# Fitting a helical minibinder to the ATP synthase epsilon chain

The site on the ATP synthase epsilon chain from Mycoplasmatota posed a problem of mixed chemistry. Its β-strands displayed hydrophobic side chains among polar and charged ones, so a binder had to cover nonpolar surface while leaving polar groups with either water or a partner. All structures and binding outcomes described here were computed, with none measured in an experiment.

Target sequence: MHSYSNLKIVTQARTFYNGPVLSVELKTKSGGSIVLQPNRSELLTTIDICKLVIKDYPDNKEKVYSISDGIVYADKSSINIITNDIILNSDIDLKKAESDRDKAINILSSNNDVEVISRFEIKLKKAINRINVSQHK

Starting binder sequence: DRILREINKLFLELANEDETDEEKVLIGIFFAFKALGVSMDEIAPVFSLFKKYGTEEQLRELIEDIREGNAEGFIERVIKFVEEAEQ

The starting binder faced the strands mainly with helices 2 and 3, covering target V10, L44, I71, Y73 and I82. Each variant was built on, and compared with, the best design up to that point, called the baseline.

## F to Y at position 47

Binder F47, in helix 3, lay against target L44, I71, Y73 and I82. Replacing it with tyrosine was predicted to destabilize the complex severely, and the starting design remained the baseline. No reliable binding arrangement emerged, so new contacts could not be assigned. The added hydroxyl may have lacked room or a hydrogen-bond partner.

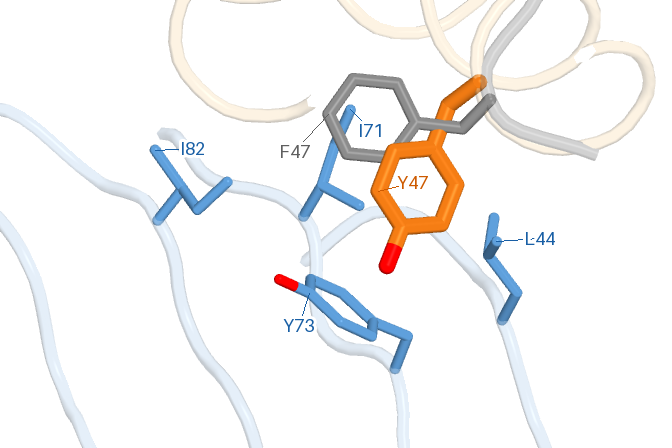
F to Y at binder position 47, overlaid on the baseline pose, with the old side chain gray, the new one orange and target L44, I71, Y73 and I82 blue. Throughout, dashed lines are the polar contacts of just the one model drawn; only those that persist from model to model count as bonds in the text.

## K to Q at position 34

In helix 2, binder K34 formed a salt bridge with target D69 and rested against N84. Glutamine here was predicted to stabilize the complex, and the variant became the baseline. Q34 gave up the salt bridge and hydrogen-bonded to target N84. A neutral amide costs less to withdraw from water than a charged amine, which may have made the exchange worthwhile.

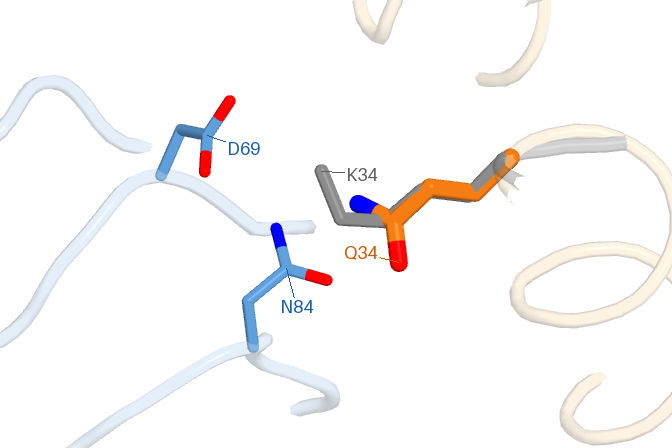
K to Q at binder position 34, beside target D69 and N84.

## F to I at position 30

Isoleucine replaced binder F30, a helix 2 residue that covered target G70, I71, I82 and T83. The prediction was a strongly destabilized complex, so F30 stayed. I30 reached only target I71 and I82, while binder L26 lost target Y73 and binder I43 lost target I71. Glycine leaves space on a strand's surface that a ring can fill, and the shorter, branched side chain probably could not.

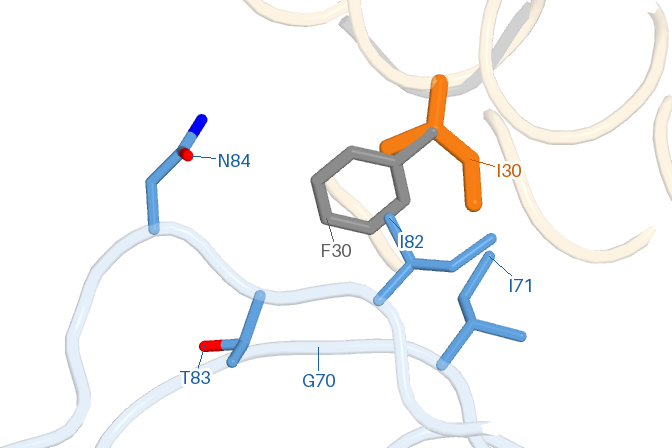
F to I at binder position 30, with target G70, I71, I82, T83 and N84.

## F to T at position 31

Binder F31, next along helix 2, touched target T11, Q12 and I82. Substituting threonine was predicted to destabilize the complex greatly, and the baseline stood. T31 made no lasting contact, and binder F30 slipped off target G70. Binder L14 and I27 both picked up target A13, but this apparently could not replace the surface buried by the ring.

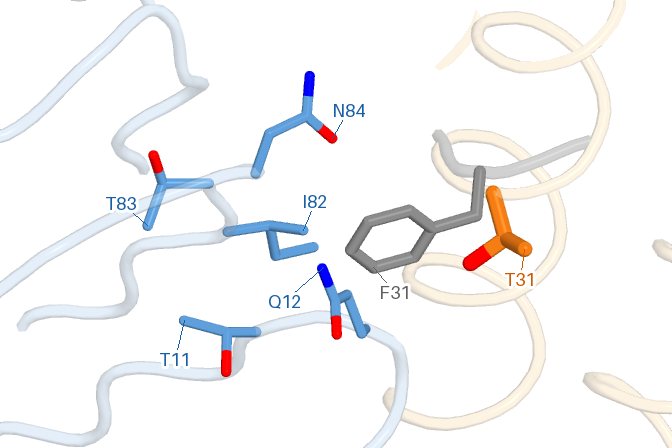
F to T at binder position 31, with target T11, Q12, I82, T83 and N84.

## F to M at position 30

This variant put methionine where binder F30 had met target G70, I71, I82 and T83. It was predicted to destabilize the complex sharply and was dropped. M30 kept only target I82 and T83. Binder F31 gained target N84, while binder F47 lost target Y73. Hydrophobicity alone seemed insufficient, perhaps because a flexible chain lacks the broad face of a ring.

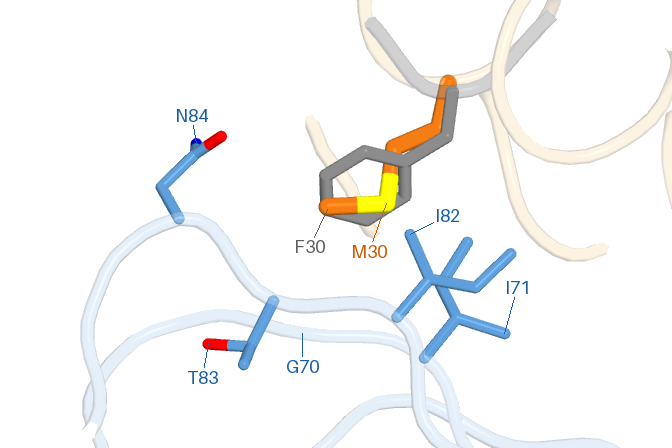
F to M at binder position 30, near target G70, I71, I82, T83 and N84.

## F to N at position 30

Binder F30, lying across target G70, I71, I82 and T83, was changed to asparagine. A large destabilization was predicted, leaving the baseline as it was. N30 touched target I82 alone, binder L10 left target Q12, and binder F47 left target Y73. The small polar amide was probably a poor match for this largely nonpolar patch.

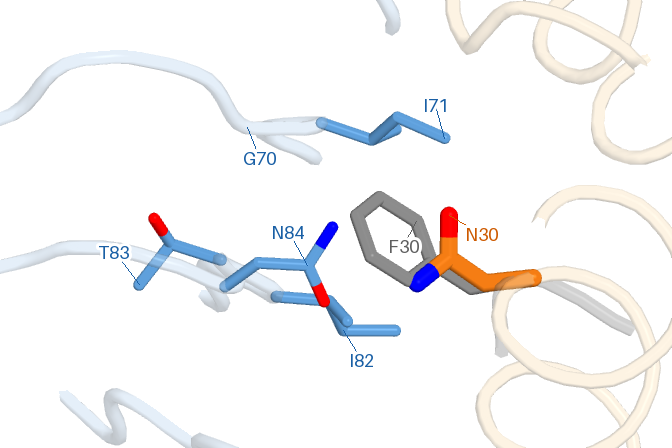
F to N at binder position 30, facing target G70, I71, I82, T83 and N84.

## I to F at position 27 and S to L at position 48

Binder I27, in helix 2, sat against target V10 and I82, whereas binder S48, in helix 3, only grazed target L44. Together, phenylalanine at 27 and leucine at 48 were predicted to destabilize the complex severely, and neither was kept. The variant could not be placed on the target with confidence. Both substitutions added bulk, making crowding plausible, but their effects could not be separated.

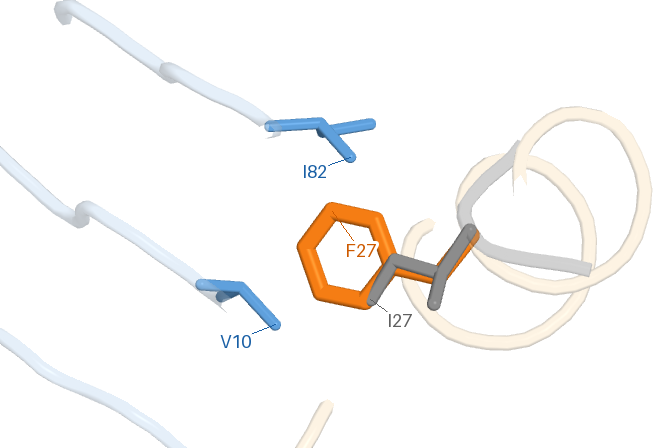
I to F at binder position 27, with target V10 and I82.

## D to Q at position 41

Glutamine replaced binder D41, a helix 3 residue that brushed target K29 and T46. The predicted stability of the complex was essentially unchanged, and D41 was retained. Q41 made the same glancing contacts, suggesting that the negative charge had contributed little at this edge.

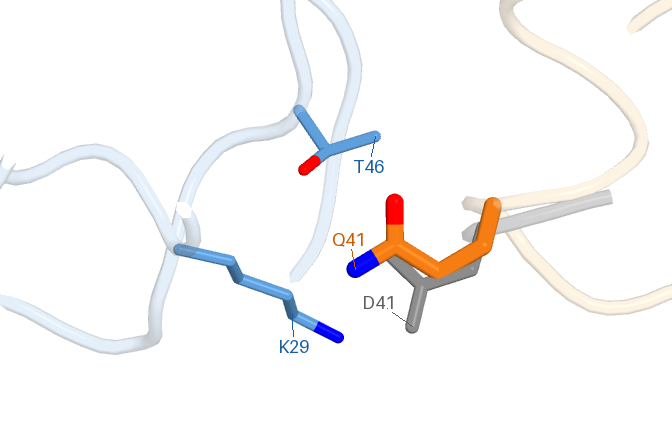
D to Q at binder position 41, near target K29 and T46.

## E to N at position 13

Binder E13, in helix 1, had no persistent contact with the target. Changing it to asparagine was predicted to stabilize the complex, and N13 joined Q34 in the baseline. The new side chain also stayed clear of the target, so the contacts did not explain the gain.

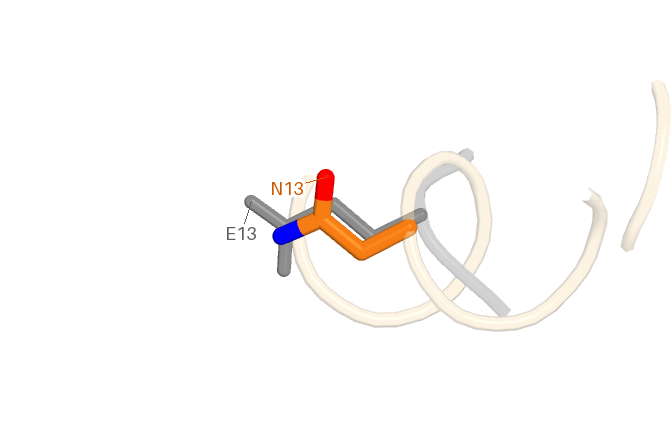
E to N at binder position 13, with no target residue close enough to be drawn.

## E to L at position 19

From a binder loop, E19 lay against target K8, formed a salt bridge with it and hydrogen-bonded to target T15. Leucine was predicted to leave the complex about as stable as before, and the baseline did not change. L19 kept the packing against K8 without either polar bond. Such exposed bonds compete with water, so nonpolar contact with the lysine's hydrocarbon chain may have been worth about as much.

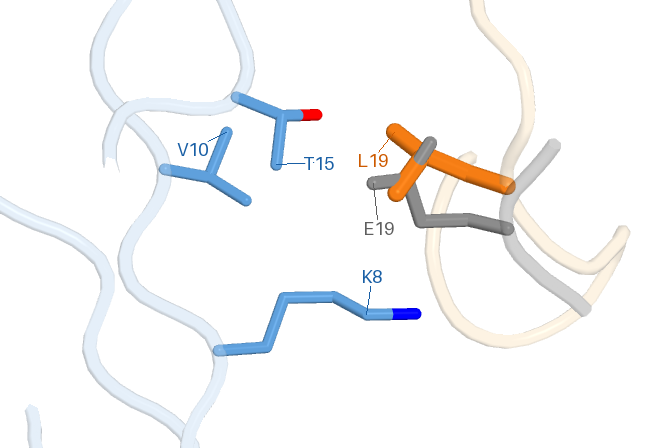
E to L at binder position 19, with target K8, V10 and T15.

## I to W at position 27

Binder I27, in contact with target V10 and I82, became tryptophan. This was predicted to destabilize the complex strongly, and the variant was set aside. W27 kept both contacts, reached target K8 and hydrogen-bonded to target Y73, as binder E23 now did too. However, E23 lost its salt bridge to target K8, and binder E19 lost its hydrogen bond to target T15. The bulky indole probably made its contacts at its neighbors' expense.

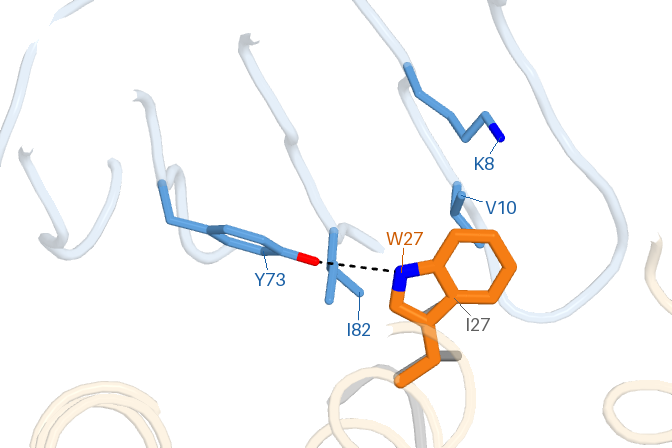
I to W at binder position 27, among target K8, V10, Y73 and I82.

## F to L at position 30

In the current baseline, binder F30 covered target G70, I71 and I82. With leucine in its place, the complex was predicted to be greatly destabilized, so phenylalanine remained. L30 held target I71 and I82 but missed G70, although binder M40 gained target I71. Isoleucine, methionine and asparagine had also missed G70, supporting the inference that the ring's shape and reach mattered.

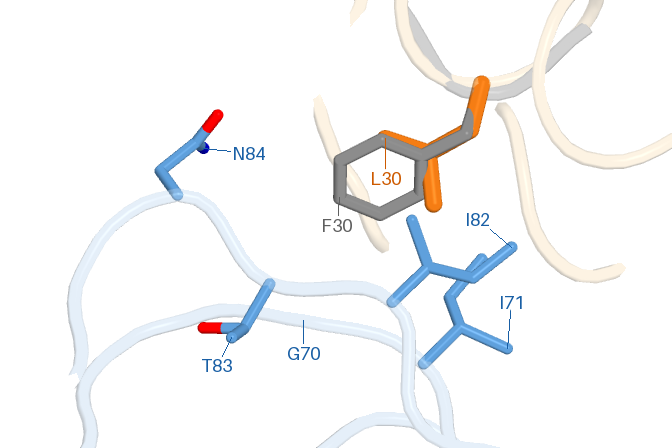
F to L at binder position 30, with target G70, I71, I82, T83 and N84.

## F to W at position 47

Tryptophan replaced binder F47 amid target L44, I71, Y73 and I82. The substitution was predicted to destabilize the complex severely and was not carried forward. As with tyrosine, no trustworthy bound structure was obtained. The two results suggested little room for anything larger than phenylalanine.

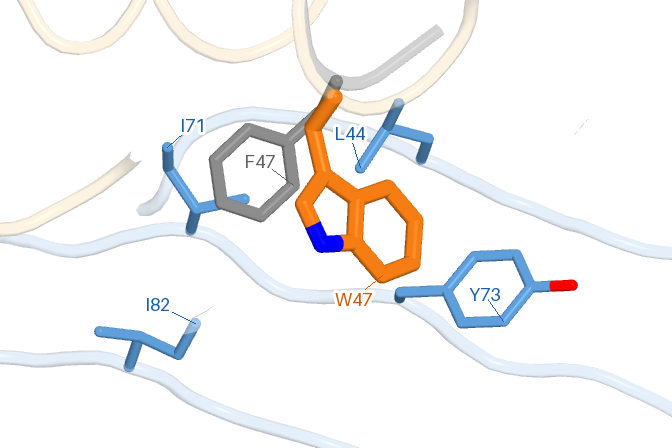
F to W at binder position 47, with target L44, I71, Y73 and I82.

## I to E at position 43 and A to F at position 44

In helix 3, binder I43 rested on target I71, and binder A44 lightly touched target L44, T46 and I71. Introducing glutamate at 43 and phenylalanine at 44 was predicted to destabilize the complex greatly, and both were discarded. The binder's placement was too uncertain to read contacts from. A buried charge, an oversized ring or both could have been responsible.

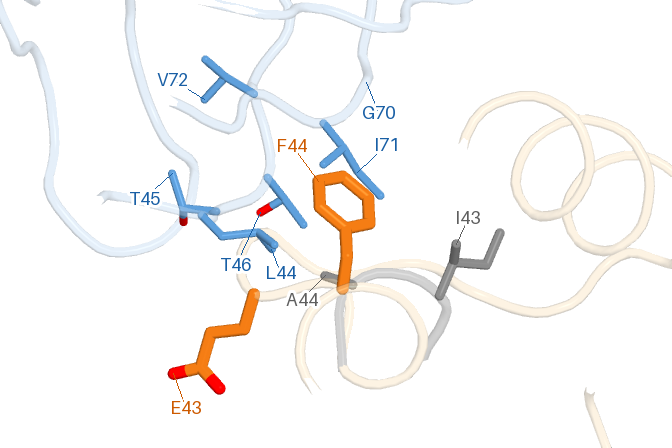
I to E at binder position 43 and A to F at position 44, overlaid on the baseline pose, with target L44, T45, T46, G70, I71 and V72.

## P to H at position 45

Binder P45 lay within helix 3 and did not engage the target. Histidine there was predicted to stabilize the complex and entered the baseline. H45 made no lasting contact either, but binder M40 and A44 now settled against target I71. Proline lacks the backbone NH needed for helical hydrogen bonding, so removing it may have let the helix seat better.

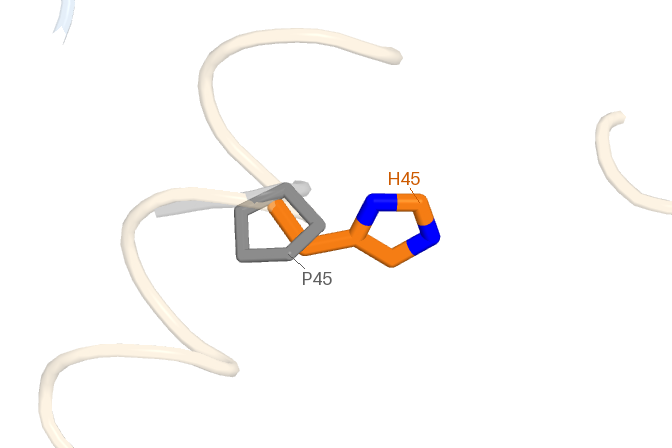
P to H at binder position 45, with no target residue near enough to be shown.

## F to I at position 47

Binder F47, still against target L44, I71, Y73 and I82, was changed to isoleucine. The prediction showed no appreciable change in stability, and the baseline kept F47. I47 only skimmed target L44 and I71, but binder S48 now met target L44 and binder K51 met target Y73. Neighbors could apparently compensate for a smaller hydrophobic residue here, whereas the larger rings had not been accommodated.

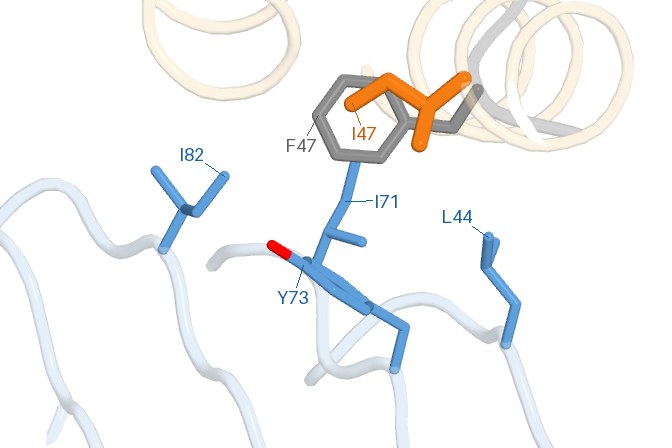
F to I at binder position 47, near target L44, I71, Y73 and I82.

## E to L at position 19 and I to T at position 27

Leucine replaced binder E19, which had a salt bridge to target K8 and a hydrogen bond to T15, and threonine replaced binder I27, which touched target V10 and I82. The pair was predicted to stabilize the complex, and both were carried forward.

L19 lay against target K8 and V10, while T27 only grazed V10 and I82. Binder E17 gained hydrogen bonds to target T15, including its backbone, and binder E23 packed against target K8. Leucine alone had been neutral on an earlier baseline, so the smaller residue at 27 may have helped it reach V10. Threonine was not tested alone, and the credit belonged to the pair.

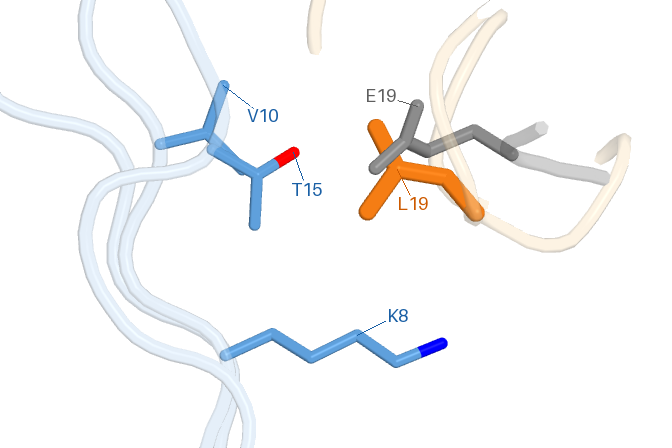
E to L at binder position 19, beside target K8, V10 and T15.

## K to Q at position 51

Binder K51, in helix 3, made only marginal contact with target L44 and Y73. Glutamine was predicted neither to stabilize nor to destabilize the complex noticeably, so K51 stayed. Q51 was just as peripheral, which probably explained why losing the charge mattered little.

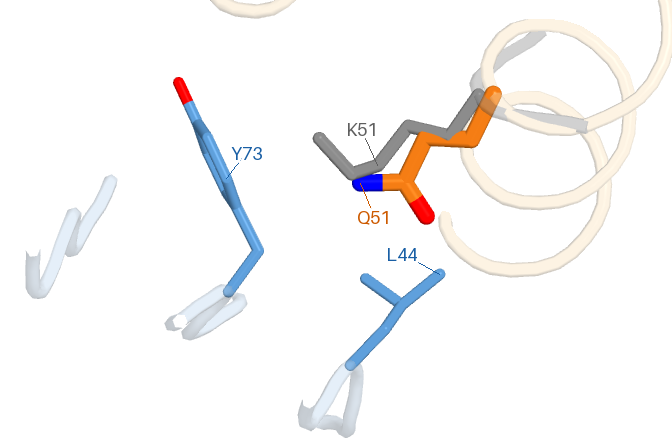
K to Q at binder position 51, near target L44 and Y73.

## The resulting design and the target's preferences

The best design combined E to N at position 13, E to L at position 19, I to T at position 27, K to Q at position 34 and P to H at position 45. Together these substitutions were predicted to stabilize the complex greatly relative to the start, and the interface was modelled with confidence.

Final binder sequence: DRILREINKLFLNLANEDLTDEEKVLTGIFFAFQALGVSMDEIAHVFSLFKKYGTEEQLRELIEDIREGNAEGFIERVIKFVEEAEQ

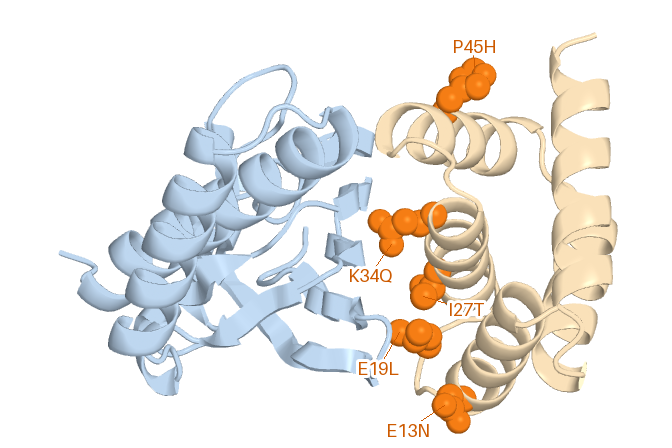
The whole final complex, with the target pale blue, the binder pale orange and the side chains that differ from the start as orange spheres.

The predictions favored a hydrophobic center built on binder F30, over target G70, I71 and I82, and binder F31, against target T11, Q12 and I82. Binder M40, I43 and A44 gathered around target I71, and position 47 accepted phenylalanine or isoleucine.

Around that center, they favored a neutral amide at binder position 34 facing target N84, and leucine at 19 paired with threonine at 27, with binder E17 bonding to target T15 and binder E23 to target K8. Away from direct contact, histidine was preferred to proline at 45, and asparagine to glutamate at 13.

The changes to avoid, by these predictions, were nonaromatic replacements at binder position 30, threonine at 31, larger rings at 47 and tryptophan at 27. Phenylalanine at 27 with leucine at 48, and glutamate at 43 with phenylalanine at 44, were also strongly disfavored as pairs.